Designing a minibinder for a DUF892 protein

The target is a DUF892-containing protein from Fimbriimonas ginsengisoli.

Target sequence: METMQQLIEECVKDLYSVEKQLTKALPRLIKAAQHPRLKASLQTHLEETTAHVKRVEEAAKAMGFKPSGMLCKGMQGIIEECSEHLKEAKPGPVADAMIIGLAQKAEHYEICGYGTLLEYMKSAGMREGFDLLKENMAEEERCDQLLSQLAESEINRTASQVQPAEKPKGPRRASSSTKASSNGKPSSNGKAKSPRDKVSVR

Starting binder sequence: DDDEDKVIKEFGKLLYELLRAVRKRASEEEIEKAVKKIEKFAEKKGMLEDYLFLIKDKQALVERNLERDDD

A model of the two together, with the target as the first chain:
């Protein structure tokens, strides 16, 4: 690798692989999540990620190369770890907290990748595709902020109140363990046989 | 439940459309149209509080952008 253009091209191909891998992984996270706000956040992000694939294709076309041909092993490892954890997770608030952490790990990987790429492009004076890729990064940043808010104000509090005898998750420590405002009408029903009808879905 | 999955999918699509309109700095009329569409859907499906929770940061960002001189 001898030129900034070659480095930029490699970064674009890496991120293309990242986004394509995530479009395949996100549906599984959405299905595994229970909290409707988490499911909705992940579904919105799936729509964003689908658009990201297109924007990377458009950016690569504007730069004069195909975006395919690389496998990002970093994202592959993140998704593989996610799959392993999901196999062992029991549906519920603790699994939701875990899902947020896994999703945010992927998002921070992308934020780093896009931020690095955009600085390379800026230094090289490359404007073709820059705004498209910047838009992708902005959407990742917003998703990360939303997931942090959701974890801190809702999901981690609920998860911390479910059976403290179970082993705590790693760094999802009590940073969001304010007492849950579950004094309201908790929708949870302890009986597994209850109908899965939601009041809002009829 | 397949019906719940369909509601979540449609809600996520509508939320994405609203977020995209705000990011693109679409007209106030276009943004209001997107807001009304998702609010009506959320109200019908009992997700209005979830919607308000999920757009909380977006409202703050819109307000800050309207008050700032962009460079």
């Amino acid at each position: 690798m001898e030129t900034m253009q070659q480095l930029i091209e490699e970064c674009v191909k890496d991120l293309y692989s990242v986004e394509k891998q995530l479009t395949k992984a996100l549906p599984r996270l959405i299905k595994a999540a229970q909290h409707p706000r988490l499911k909705a956040s992940l579904q919105t992000h799936l729509e964003e990620t689908t658009a990201h694939v297109k924007r990377v294709e458009e950016a690569a076309k504007a730069m004069g190369f195909k975006p395919s041909g690389m496998l990002c092993k970093g994202m592959q490892g993140i998704i593989e770890e996610c799959s392993e954890h999901l196999k062992e997770a029991k549906p519920g608030p603790v699994a939701d907290a875990m899902i947020i952490g896994l999703a945010q790990k992927a998002e921070h990987y992308e934020i780093c990748g896009y931020g690095t790429l955009l600085e390379y492009m800026k230094s090289a004076g490359m404007r073709e595709g820059f705004d498209l890729l910047k838009e992708n990064m902005a959407e990742e940043e917003r998703c990360d902020q939303l997931l942090s808010q959701l974890a801190e104000s809702e999901i981690n509090r609920t998860a911390s109140q479910v059976q403290p005898a179970e082993k705590p998750k790693g760094p999802r420590r009590a940073s969001s363990s304010t007492k849950a405002s579950s004094n309201g009408k908790p929708s949870s029903n302890g009986k597994a046989k209850s109908p899965r009808d939601k009041v809002s879905v009829r | 439940d397949d019906d719940e999955d369909k509601v979540i999918k449609e809600f996520g699509k509508l939320l994405y459309e609203l977020l995209r309109a705000v990011r693109k700095r679409a007209s106030e009329e276009e943004i209001e149209k997107a807001v009304k569409k998702i609010e009506k859907f959320a109200e019908k499906k009992g997700m209005l509080e979830d919607y308000l929770f999920l757009i909380k940061d977006k409202q703050a960002l819109v307000e800050r952008n309207l008050e700032r001189d962009d460079d």

Every structure and every verdict on binding here is a computed prediction, untested by experiment.

1. Q: What does F53Q, in the binder's third helix, do to the design?
A: The mutant underperforms in silico by a wide margin. In the parent, the best design so far, Phe53 lies against the target's Arg37, Gln149, Leu150 and Ser153. With glutamine there, no reliable binding pose emerges. A smaller, polar side chain probably cannot replace the broad nonpolar surface that the ring offers this patch. The parent is kept.

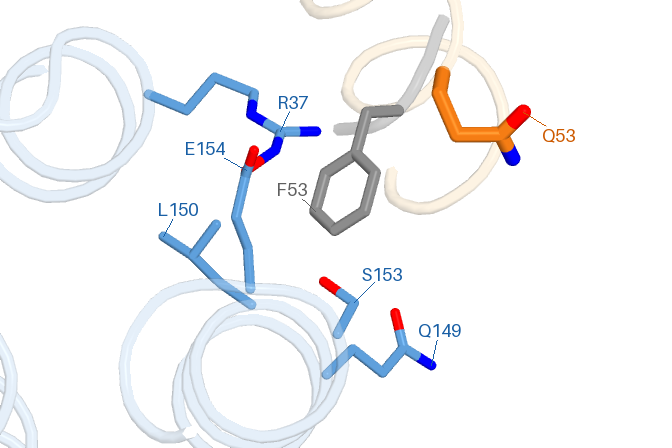
F53Q near target Arg37, Gln149, Leu150 and Ser153, with the old side chain gray, the new one orange and target residues blue. Dashes in these pictures mark polar contacts in a single prediction; the text follows the consensus of the predictions, so the two can differ.

2. Q: How does K56L, one turn along the same helix, compare?
A: Predicted affinity is far lower. The binder's Lys56 only grazes the target's Gln149, yet the leucine mutant cannot be placed on the target with confidence. So faint a contact hardly explains the loss. This position may prefer a charged, water-friendly side chain, and lysine stays.

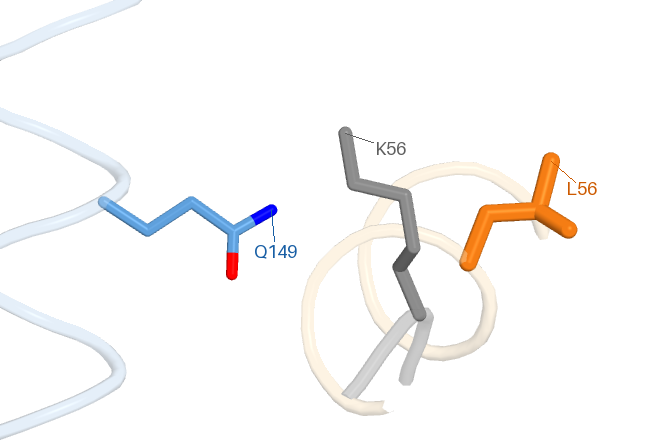
K56L laid onto the parent's pose, beside target Gln149.

3. Q: What happens with K58R, which keeps a positive charge in the third helix?
A: The mutant is about level with the parent by the score. Lys58 only brushes the target's Arg142. Arg58 forms a salt bridge with the target's Glu48, but also sits close to the like charge of Arg142. The pose shifts, and the binder's Phe53 loses touch with Gln149 and Ser153. Gains and costs appear to cancel, so the parent is unchanged.

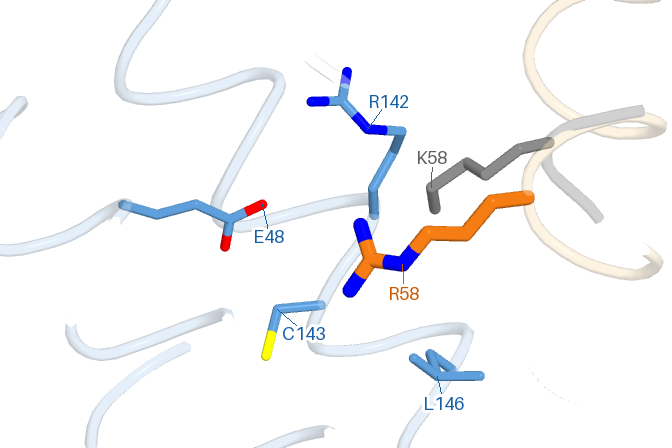
K58R with the old binder laid onto the new pose, among target Glu48, Arg142 and Leu146.

4. Q: What is the effect of K45L, in the binder's second helix?
A: By the score, this mutant is far inferior. Lys45 has no persistent contact with the target, but replacing it leaves the complex without a dependable pose. No lost contact accounts for this. One possibility is that a nonpolar side chain here unsettles the binder itself. The substitution is dropped.

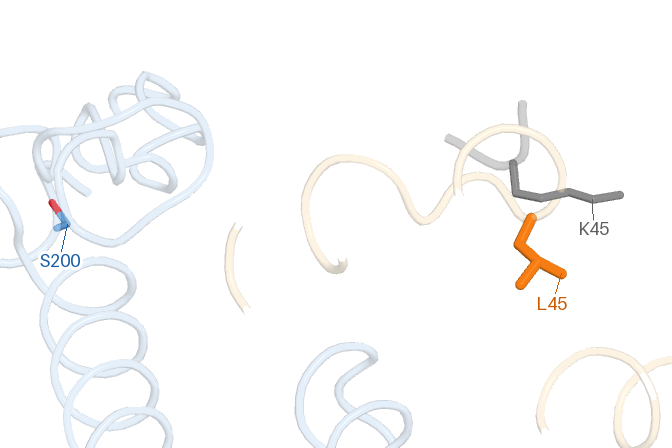
K45L, shown with target Ser200.

5. Q: How does M47A, at the start of the third helix, fare?
A: It heavily underperforms the parent in silico. Met47 does not consistently touch the target, and the alanine mutant finds no convincing way to dock. Cutting methionine back to a methyl group could remove packing that holds the binder's helices together, though the interface contacts cannot tell us. Methionine is retained.

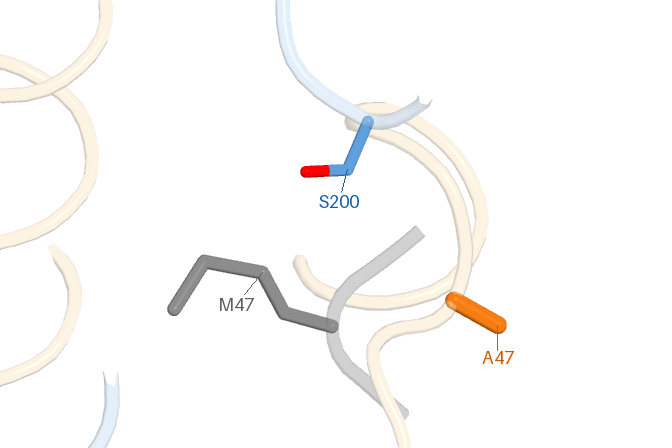
M47A laid onto the parent's pose, with target Ser200.

6. Q: What follows from D50Y, in the third helix?
A: Predicted affinity falls sharply. The binder's Asp50 rests against the target's Arg37 and forms a salt bridge with it, whereas the tyrosine mutant has no trustworthy pose. Tyrosine removes the negative charge and adds a bulky ring, so the result suggests that Arg37 is better served by a compact acidic partner. Asp50 stays.

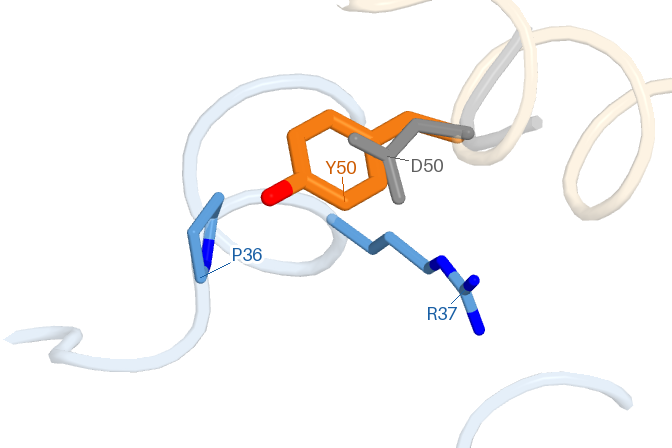
D50Y beside target Pro36 and Arg37.

7. Q: What does Y16M do in the binder's first helix?
A: The mutant is inferior by the score. Tyr16 packs against the target's Glu47 and Glu48 and hydrogen bonds to Arg55. With methionine, the placement of the binder becomes uncertain. Methionine has neither a flat ring nor a hydroxyl, and this charged stretch of the target plausibly makes use of both. The parent stands.

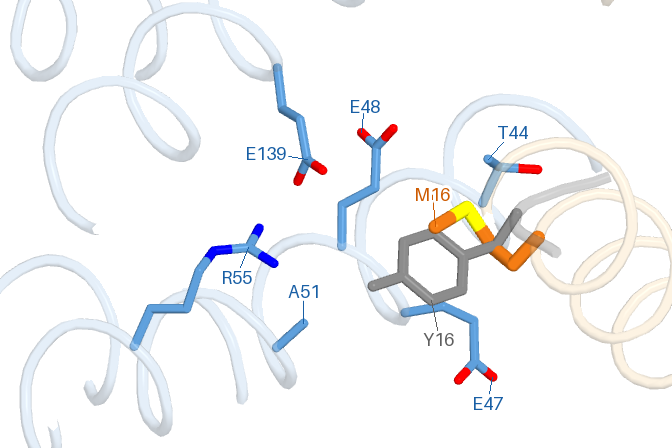
Y16M among target Glu47, Glu48, Arg55 and Glu139.

8. Q: How does F53L, a nonpolar replacement in the third helix, compare with the parent?
A: Its predicted affinity is much lower. As with glutamine, no credible pose remains once the ring is taken from the target's Arg37, Gln149, Leu150 and Ser153. Being nonpolar is apparently not enough here, and leucine may lack the reach or shape to cover the patch. Phe53 is kept.

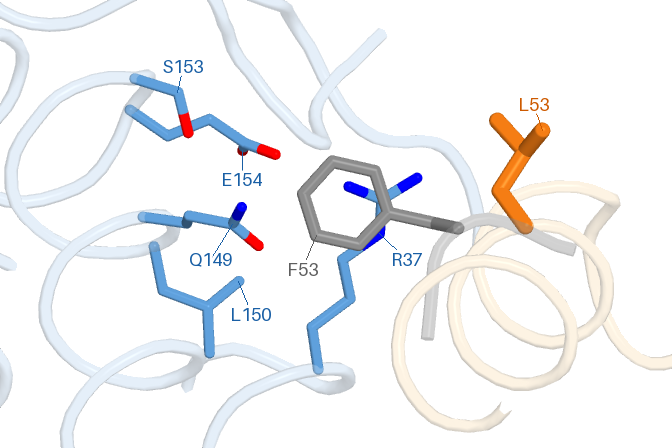
F53L near target Arg37, Gln149, Leu150 and Ser153.

9. Q: What comes of G46L, in the loop between the binder's second and third helices?
A: It underperforms severely in silico. Gly46 makes no lasting contact with the target, and the leucine mutant yields no well-defined complex. Glycine can adopt backbone angles that are costly for other residues, so leucine may strain the turn, an inference from general chemistry rather than from contacts. Glycine remains.

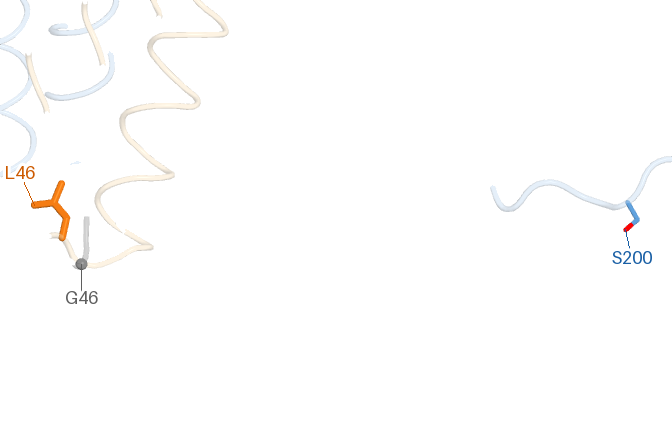
G46L, shown with target Ser200.

10. Q: What does L61I, farther along the third helix, do to the design?
A: The mutant outperforms the parent in silico. Leu61 only skims the target's Arg142, and Ile61 has no regular target contact at all. The visible gain is elsewhere, as the binder's Tyr16 adds a hydrogen bond to the target's Glu139. Branching closer to the backbone may subtly alter how the helices sit, so the benefit looks indirect. This mutant becomes the parent.

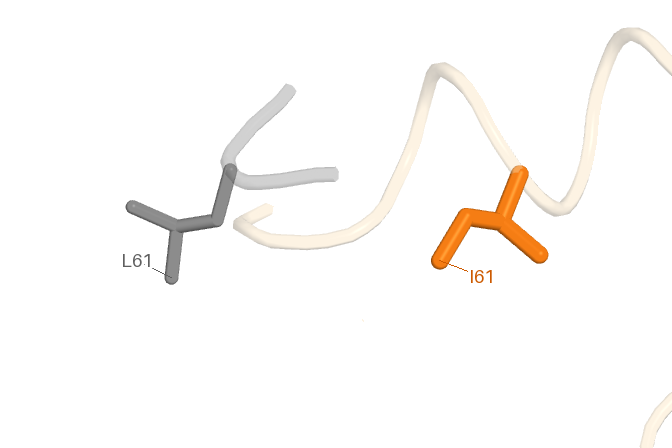
L61I with the old binder laid onto the new pose and no target residue near enough to draw.

11. Q: How does I8M, in the first helix, fare?
A: Predicted affinity is lower than the parent's. Ile8 packs against the target's Lys39 and Gln43. Met8 keeps Lys39 but trades Gln43 for Pro36, and the hydrogen bond from the binder's Tyr16 to Glu139 disappears. The longer, more flexible side chain may seat the first helix less precisely. Isoleucine is retained.

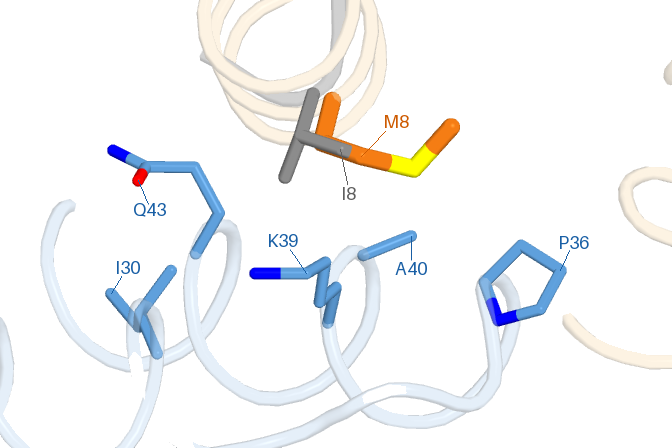
I8M among target Pro36, Lys39 and Gln43.

12. Q: What happens with K58N, in the third helix?
A: This mutant is far superior by the score. Where Lys58 made only glancing contact with the target's Arg142, Asn58 hydrogen bonds to it and packs against Leu146. The pose shifts: the binder's Leu54 meets Arg37 and Ile61 meets Arg142 and Gln145, while Phe53 leaves Leu150 and Ser153. Lysine and arginine both bring positive charge toward Arg142, so a short, neutral hydrogen-bond acceptor is likely the better match. The new parent carries L61I/K58N.

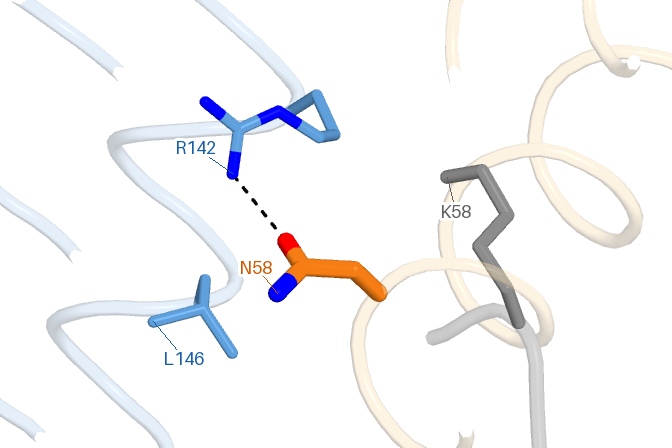
K58N with the old binder laid onto the new pose, beside target Arg142 and Leu146.

13. Q: What is the effect of E39R, a charge reversal in the second helix?
A: Predicted affinity drops steeply. Neither Glu39 nor Arg39 holds a contact with the target, yet the interface rearranges. The binder's Phe53 regains Leu150 and Ser153, and Asp57 hydrogen bonds to Gln149. However, Leu54 loses Arg37, and Asn58 loses both Arg142 and Leu146. Giving up the contacts that came with K58N probably explains the cost, though how the charge reversal brings this about is unclear. Glu39 stays.

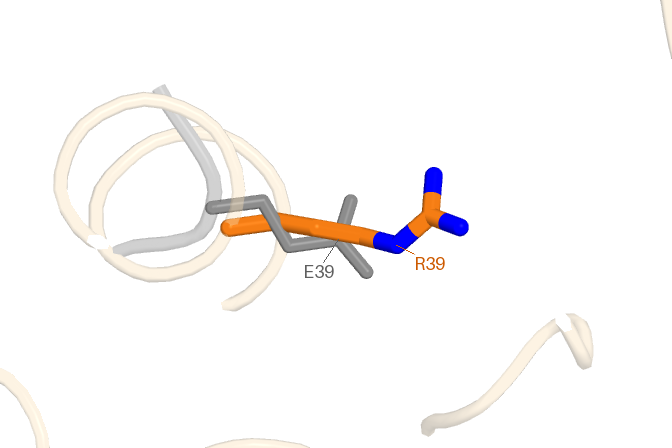
E39R, with no target residue near enough to draw.

14. Q: How does L54K, in the third helix, compare?
A: The mutant is greatly inferior by the score. The binder's Leu54 lies against the target's Arg37, and with lysine no pose can be assigned reliably. Leucine can pack along the hydrocarbon part of an arginine, whereas lysine brings a second positive charge and probably repels it. The parent is kept.

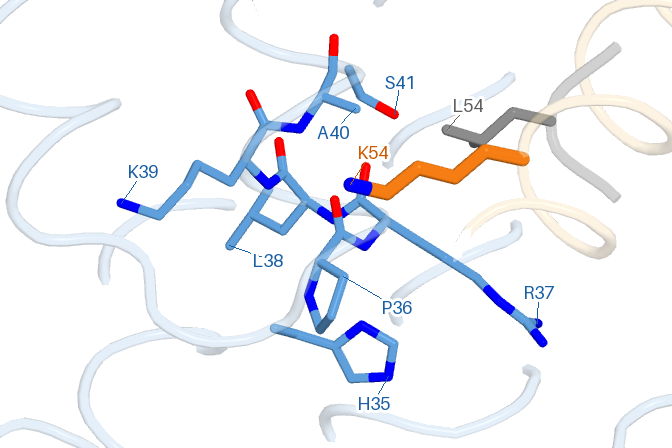
L54K laid onto the parent's pose, near target Pro36, Arg37 and Ala40.

15. Q: What does F53M, in the third helix, do to the current parent?
A: Predicted affinity is essentially unchanged. Phe53 now packs only against the target's Arg37, and Met53 does the same. Methionine's length and flexibility may let it stand in for the ring. But glutamine and leucine were tried when this position covered a wider patch, so the tolerance could equally come from the shifted pose. With no clear gain, Phe53 stays.

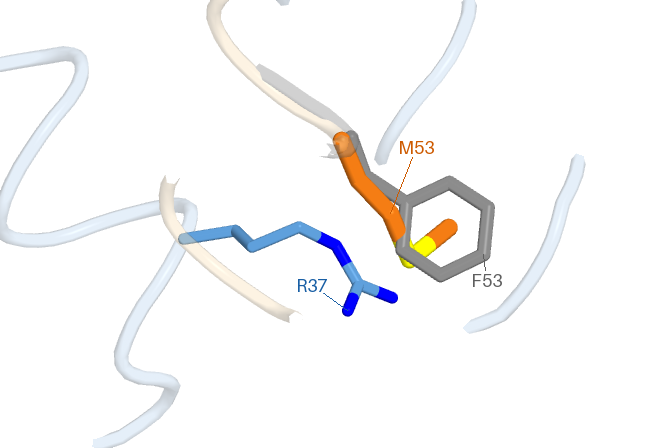
F53M beside target Arg37.

16. Q: What follows from L52M, also in the third helix?
A: It outperforms the parent in silico. Neither Leu52 nor Met52 is in sustained contact with the target, so the interface offers no direct explanation. Methionine may pack more comfortably within the binder. The substitution is carried forward.

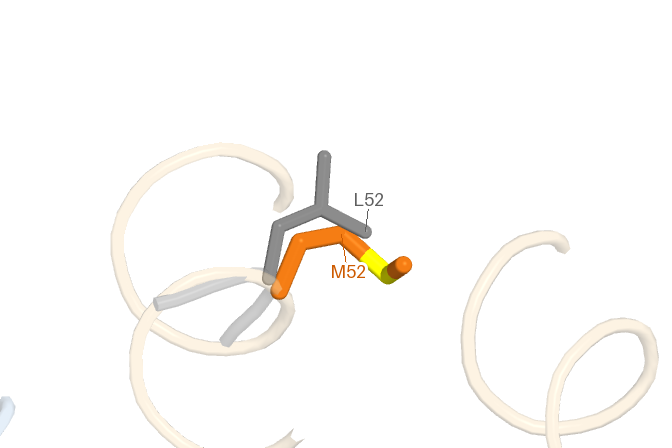
L52M, with no target residue near enough to draw.

The best design overall carries L52M/K58N/L61I. It is far superior to the start by the score, and its interface is predicted with confidence.

Final binder sequence: DDDEDKVIKEFGKLLYELLRAVRKRASEEEIEKAVKKIEKFAEKKGMLEDYMFLIKDNQAIVERNLERDDD

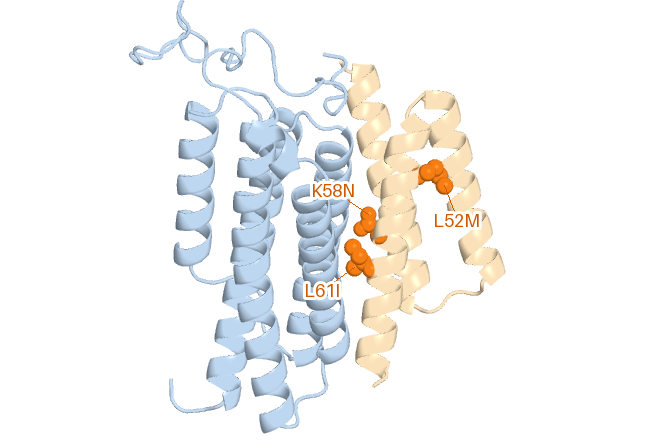
The final complex, with the target pale blue, the binder pale orange and the side chains that differ from the start as orange spheres.

The predictions favor a binder that lays its first and third helices against this target's charged, helical surface. On the first helix, they favor branched Ile8 against the target's Lys39 and Gln43, with nonpolar Phe11 and Leu15 on Ala40 and Thr44. Position 16 is suited by tyrosine, which packs on Glu47, Glu48 and Ala51 and hydrogen bonds to Arg55 and Glu139. The binder's basic Arg20, Arg23 and Lys24 pair with the target's Glu135, and Arg23 also with Glu139, though these positions were never varied.

On the third helix, the predictions favor meeting the target's Arg37 with acidic Asp50, nonpolar Leu54, and phenylalanine or, in the final pose, methionine at 53. The target's Arg142 is best matched by short, neutral Asn58, with the binder's Leu19, Ile61 and Val62 packed around it. Ile61 also reaches Gln145, Leu146 and Gln149, while the binder's Asn65 hydrogen bonds to Gln145 and Arg68 pairs with Glu141.

The predictions argue against positive charge facing the target's Arg37 or Arg142, against methionine at binder positions 8 and 16, and against tyrosine at 50 or, at least in the starting pose, glutamine or leucine at 53. They also favor keeping the binder's Glu39, Lys45, Gly46, Met47 and Lys56 and choosing methionine at 52, positions that matter to predicted affinity despite little or no contact with the target.